# Side chains at the interface of a minibinder and an acetyltransferase

The target is ribosomal-protein-S18p-alanine acetyltransferase, an enzyme that acetylates the N-terminus of ribosomal protein S18. The site spans several strands bearing acidic and hydrophobic side chains, a neighbouring helix and the surrounding loops.

Target sequence: MSAAPAPAARRIGDPDHPALLRGAERGDLDGIMRIERDSFPRDAWSERAMAADLDSEYTGYLVIAGEDGTVLGYGGVLAPERSGDADIQTIAVADAARGRGWGRLLVSELMALAAGRGARELFLEVREDNPVAQGLYRSLGFEQIAVRPGYYQPEGVDALVMRARLAAPARSGTPVAPLGPPRNEGIGDPDDRDDTSDTDDSTGAA

Starting minibinder, 77 residues: SVEELIKKTKELIEEMREIVKSEEFNEDDEEFLISLEKSRVLKRFANRLKASGEEEAKKVADEAFKILKKFEKLLNE

Predicted structure:
Amino acid sequence: MSAAPAPAARRIGDPDHPALLRGAERGDLDGIMRIERDSFPRDAWSERAMAADLDSEYTGYLVIAGEDGTVLGYGGVLAPERSGDADIQTIAVADAARGRGWGRLLVSELMALAAGRGARELFLEVREDNPVAQGLYRSLGFEQIAVRPGYYQPEGVDALVMRARLAAPARSGTPVAPLGPPRNEGIGDPDDRDDTSDTDDSTGAA
Amino acid sequence: SVEELIKKTKELIEEMREIVKSEEFNEDDEEFLISLEKSRVLKRFANRLKASGEEEAKKVADEAFKILKKFEKLLNE
């Protein structure tokens, strides 16, 4: 197997709204872009940029799809193997599919995917005027470490930079030992190697 | 170390400035992919520099975010 492990497809939802959580495929591009444009009308990614991210071996994208294949949500993370850190790229749930806990599910699954690739920290940006998303991220262990003034244009809305620390993934299939403290592996791609010392850690985000 | 990250980030800022100036990424798929990847790396570096709390690191991160904003605007045209 030459590719990083893909997350297993999983049935989700309830009997009235069944869905599948799975790895994104290139065929999902149109559905992803529909949601991206609806969700971020002034700062949506271009289709070209989204396609590149879907095709990248350094990213991992997930979709939530209905029974008919309709994309109902998606999210992506940049998590190069052994880089030590990762970055949420974009994430959204279709308006009609909100209120089912799927945004939280997508974030949690992206955190697990990043951790499985060796990331110990996960970063994201979120609009300052989006307290619902901010609250969701805080509930998952993200904390604000910085502000990017006027990042979202044309409104001039600040971006909050948030960071979560990731636990080491549980070992597959065997409770051989209790989970140890998170490990900083920092080995792999030289350009993506996370300096795992606390000197680069955002915990001092003052 | 933060000093090493500052150095790498400054180098990548200059590379991104040339990319934004030339706009060749709009004309060639290979240049587009390379440019996009560089922008992702630069964003990661800037986030870590900003979070370090060090004065020079914050200044370098702000420089990086400025050029990233220009690049992102061109991406979405």

All structures and binding outcomes here are computed predictions, not experimental measurements. Each trial mutates the template, meaning the best design so far.

## Trial 1: F45Y and A51K

With F45Y and A51K in the binder's second helix, predicted affinity falls sharply. Phe45 has no steady target contact, and Ala51 only grazes the target's Ile145. A long, charged lysine may suit that hydrophobic neighbour poorly, but the variant cannot be placed reliably, and either mutation could be responsible.

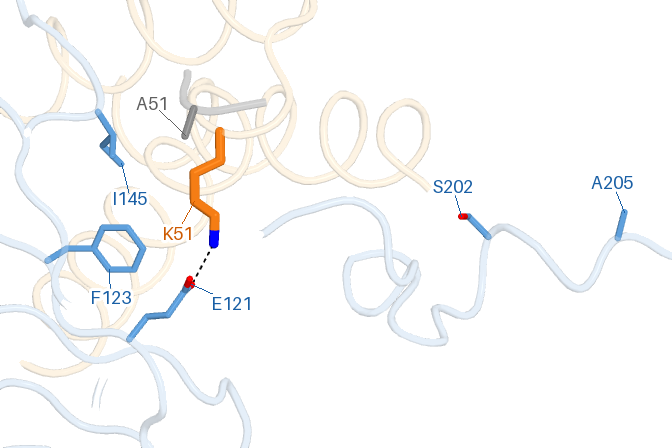
A51K near target Phe123 and Ile145, with the old side chain gray, the new one orange and target residues blue. The close-ups each come from a single predicted structure, whose polar contacts are dashed; only those that persist from model to model count as bonds in the text.

## Trial 2: K69G and E72G

K69G and E72G, in the third helix, make binding much less likely by the model. In the template, Lys69 brushes target Gln153 and Glu72 hydrogen-bonds to target Tyr151. Glycines remove both side chains and tend to loosen a helix, so the cost could lie in contacts, folding or both.

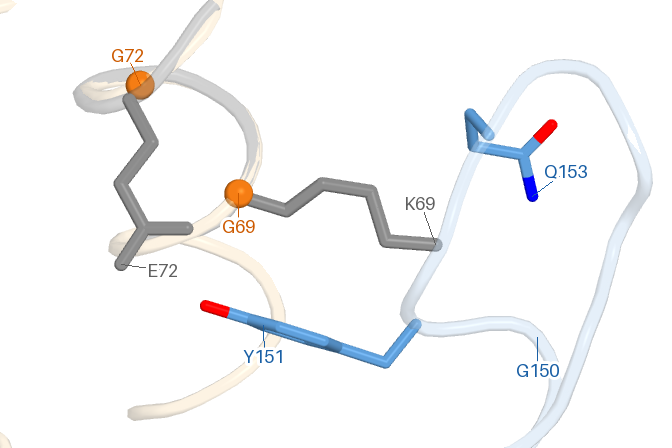
K69G and E72G laid onto the template's pose, beside target Gly150, Tyr151 and Gln153.

## Trial 3: E72F

E72F alone brings a large drop in predicted affinity. Phenylalanine cannot replace the glutamate's hydrogen bond to target Tyr151. The variant's placement is uncertain, but the result suggests that an aromatic ring is a poor substitute for a polar partner here.

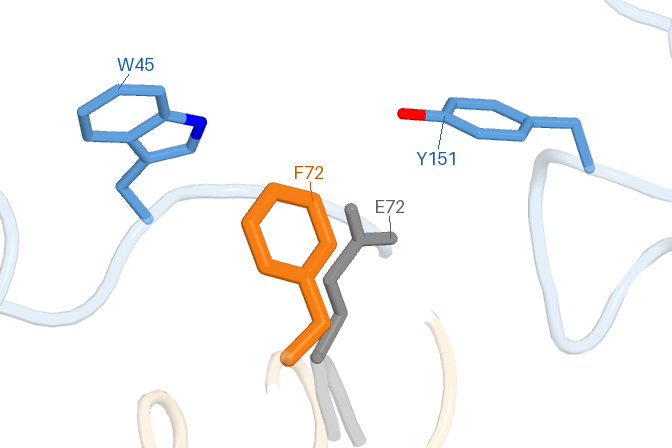
E72F with target Trp45 and Tyr151.

## Trial 4: R44P

R44P, in the second helix, leaves the design far less likely to bind, by the model. The binder's Arg44 rests against target Leu78 and forms a salt bridge with target Asp85. Proline has neither the reach nor the charge for this, and probably distorts the helix too.

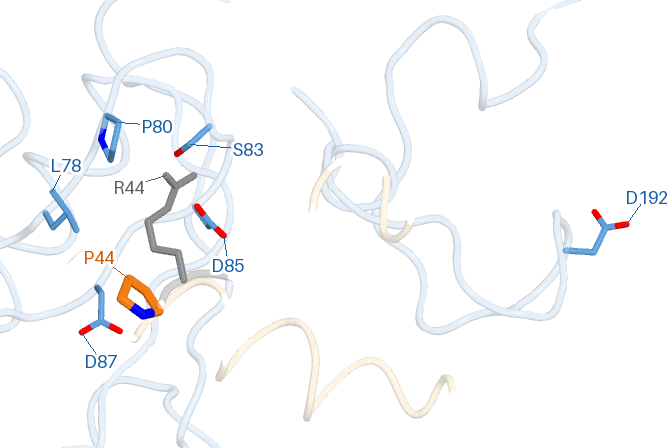
R44P near target Leu78, Pro80 and Asp85.

## Trial 5: R44A and A51L

Combining R44A with A51L lowers predicted affinity steeply. Alanine suits a helix but gives up the salt bridge to target Asp85, while leucine adds bulk where Ala51 just reaches target Ile145. This pair alone cannot tell us how the loss divides.

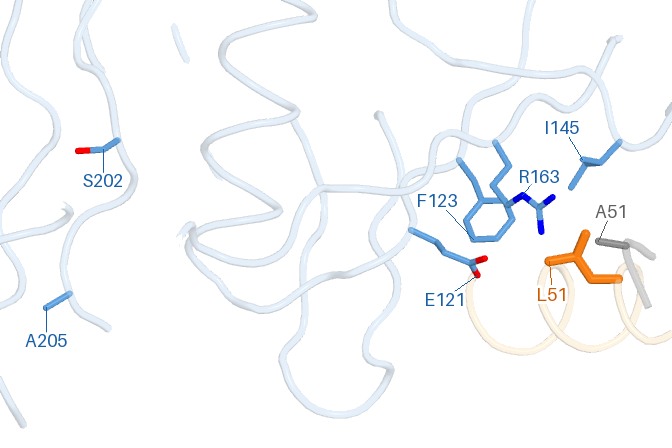
A51L near target Phe123, Ile145 and Arg163.

## Trial 6: R44N

With R44N, predicted affinity falls. Asparagine is polar, but short and neutral. It presumably cannot both cover target Leu78 and pair with target Asp85 as arginine does, though there is no dependable structure to confirm this.

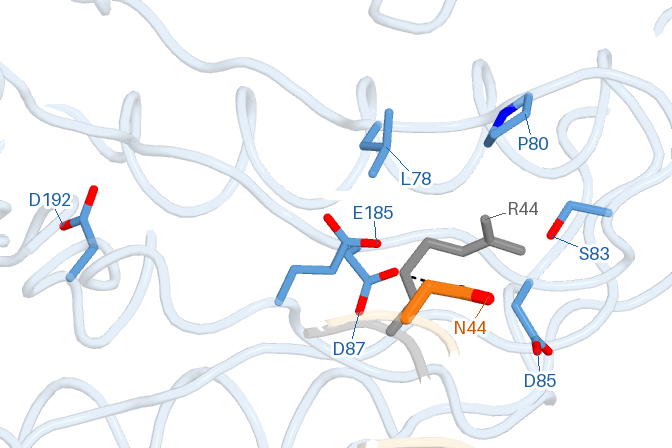
R44N with target Leu78, Ser83 and Asp85.

## Trial 7: R40A

R40A makes the design less likely to bind, according to the model. One helical turn from the binder's Arg44, Arg40 forms a salt bridge with target Asp53 and also leans on target Leu78. The likely cost is the loss of both its charge and its long aliphatic stem.

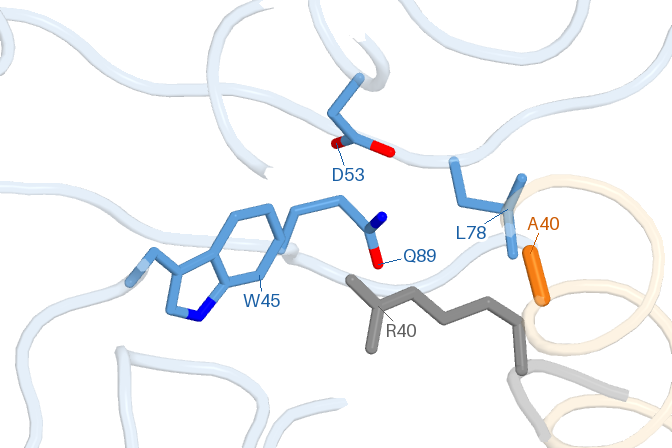
R40A among target Trp45, Asp53, Leu78 and Gln89.

## Trial 8: R44A

R44A by itself reduces predicted affinity. Alanine, asparagine and proline all fall short of arginine, which points to its contacts with target Leu78 and Asp85. The loss is milder than in trial 5, suggesting that leucine at binder position 51 adds a penalty there.

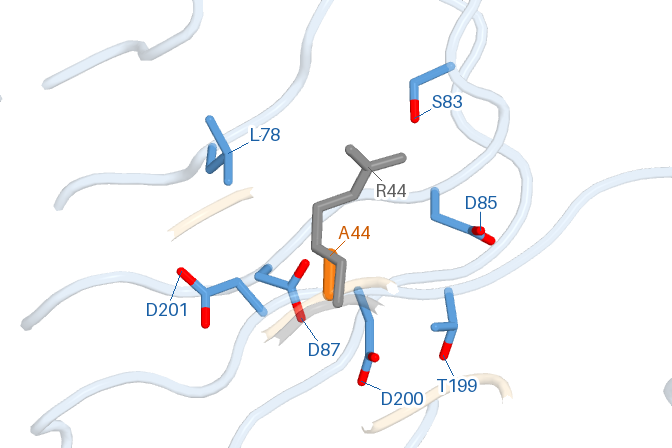
R44A near target Leu78, Asp85 and Asp87.

## Trial 9: N26Q and F32Q

N26Q in a loop and F32Q in the second helix together send predicted affinity far down. Asn26 scarcely meets target Arg48, whereas Phe32 lies against target Arg48 and Ala49. Trading that ring for a flexible amide is the more obvious suspect, but the mutations are not tested separately.

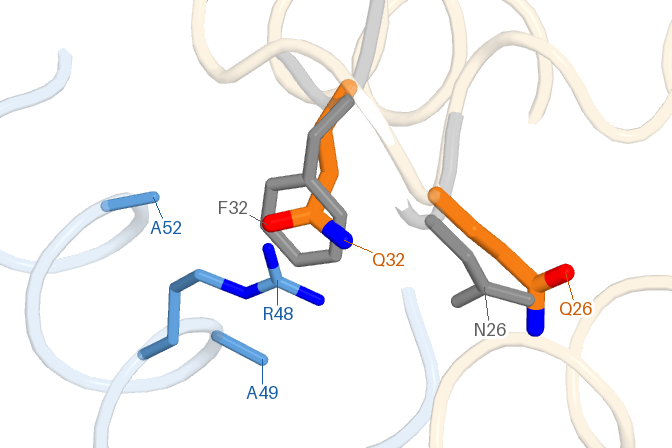
F32Q and N26Q beside target Arg48, Ala49 and Ala52.

## Trial 10: S52K

After S52K, in the second helix, the model finds binding less likely. Ser52 makes no consistent contact with the target, and the lysine variant has no trustworthy placement, so the contacts do not explain this result.

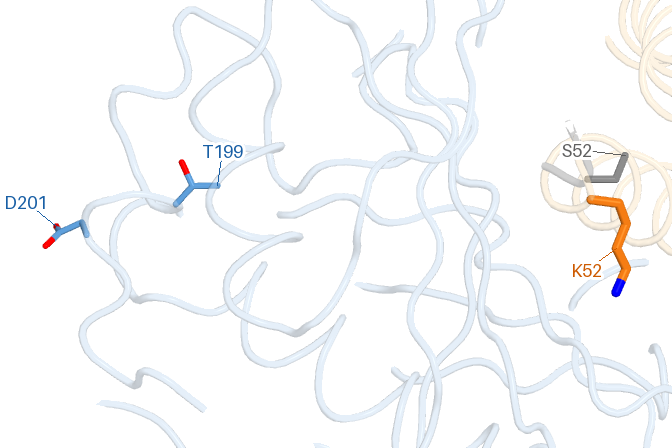
S52K with target Thr199 and Asp201.

## Trial 11: K43L and E72M

When K43L and E72M are made together, predicted affinity falls a long way. The template's Lys43 forms a salt bridge with target Glu125, and its Glu72 hydrogen-bonds to target Tyr151. Hydrophobic replacements plausibly forfeit both interactions, although their shares of the loss are unknown. The starting design is still the template.

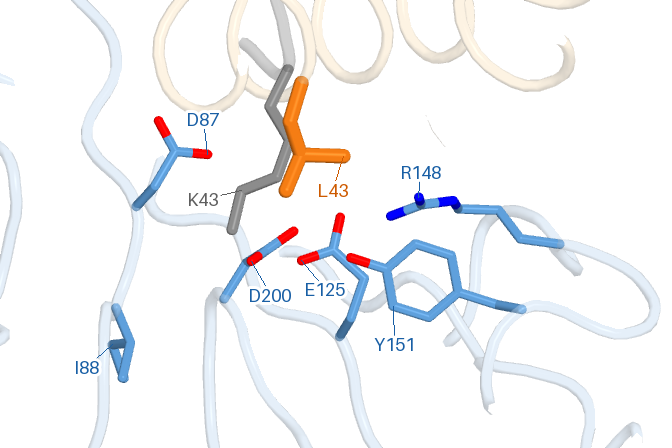
K43L near target Asp87, Glu125 and Arg148.

## Trial 12: K50V

K50V, late in the second helix, raises predicted affinity greatly. Lys50 sits against target Ala146, while valine touches both Ala146 and Ile145. The binder also shifts, bringing its Ala51 against target Phe123. A compact hydrophobic side chain seems to match this nonpolar stretch of strand better than a charged one. This variant becomes the template.

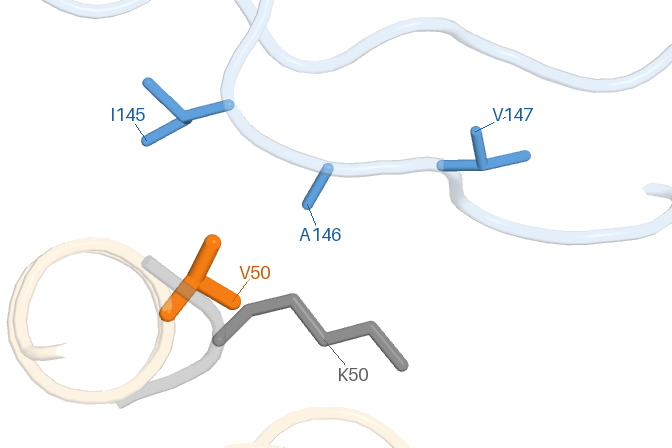
K50V beside target Ile145, Ala146 and Val147.

## Trial 13: F65W

Adding F65W in the third helix makes the design much more likely to bind, by the model. Both rings lie against target Arg148, so the partner is unchanged, although the binder moves. The larger, electron-rich indole may offer more surface and a better cation–π interaction. Trp65 joins Val50 in the template.

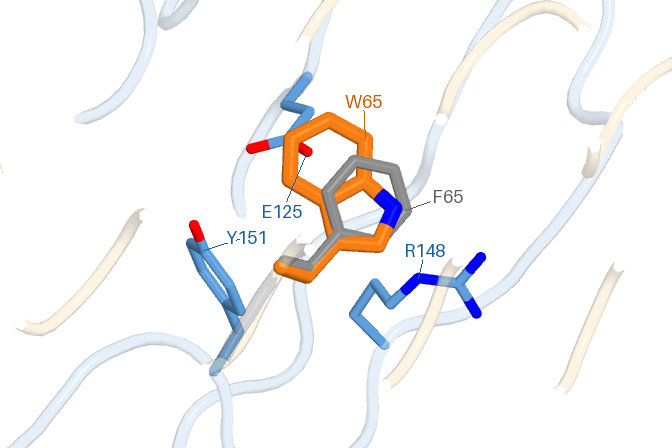
F65W with target Glu125, Arg148 and Tyr151.

## Trial 14: W65R

W65R cuts predicted affinity heavily. The new arginine still touches target Arg148, but puts a positive charge beside it in place of an aromatic face, and repulsion is a reasonable explanation. As the binder shifts, its Arg44 loses packing against target Pro80, and its Arg48 loses packing against target Asp85. The template keeps Trp65.

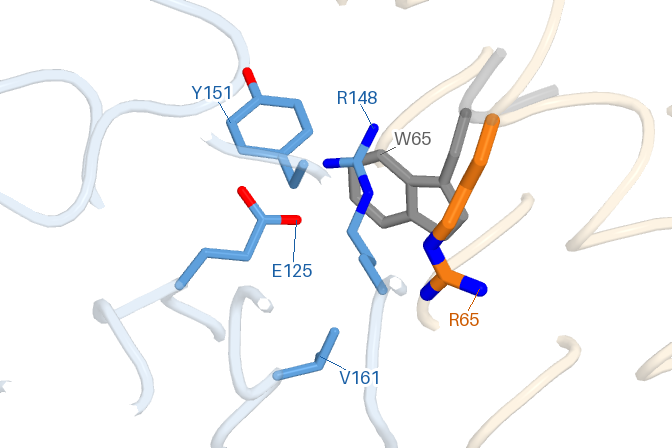
W65R near target Arg148, Tyr151 and Val161.

## Trial 15: R40K and L75V

With R40K in the second helix and L75V in the third, predicted affinity rises. Lys40 retains the salt bridge to target Asp53 and the contact with target Leu78, while the hydrogen bond moves from target Ser56 to Gln89. Val75 keeps a backbone hydrogen bond to target Ser46 but loses the leucine's contact with target Ala49.

Lysine apparently preserves the charge and reach that alanine lacks in trial 7. Because the binder shifts and the mutations come together, neither can take the credit alone. Both are carried forward.

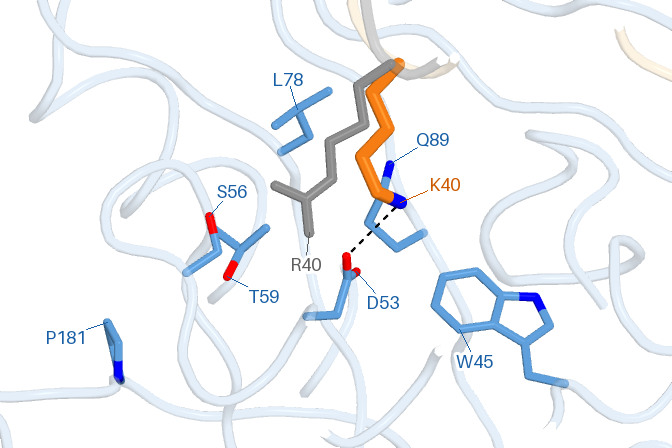
R40K among target Asp53, Ser56, Leu78 and Gln89.

## What this target wants from a binder

The best design carries R40K, K50V, F65W and L75V. Its predicted affinity is far above that of the start, and its interface is modelled with confidence.

Final sequence: SVEELIKKTKELIEEMREIVKSEEFNEDDEEFLISLEKSKVLKRFANRLVASGEEEAKKVADEAWKILKKFEKLVNE

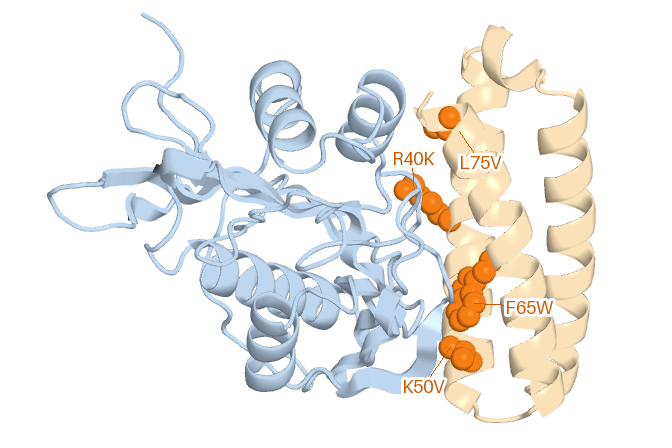
The final complex, with the target pale blue, the binder pale orange and side chains that differ from the start as orange spheres.

The predictions favor long, positive side chains along the binder's second helix. Lys40 pairs with target Asp53, Lys43 with target Asp87 and Glu125, and Arg44 with target Asp85, while positions 40 and 44 also cover target Leu78. Further along, they favor compact nonpolar residues: Val50 against target Ala146, and Ala51 against target Phe123.

On the third helix, the predicted preference is for a large aromatic at position 65, facing target Arg148, and for glutamate at 72, which in the final complex meets target Gly204 and Ala205. Keeping the binder's Phe32 against the target helix also looks sensible, although that evidence, like the evidence for positions 43 and 51, comes from paired mutations.

The predictions disfavor short or neutral residues at binder positions 40 and 44, positive charge at 65, hydrophobic replacements at 72 and lysine at 52. Bulk at 51, and proline or glycine within the contacting helices, are probably best avoided too.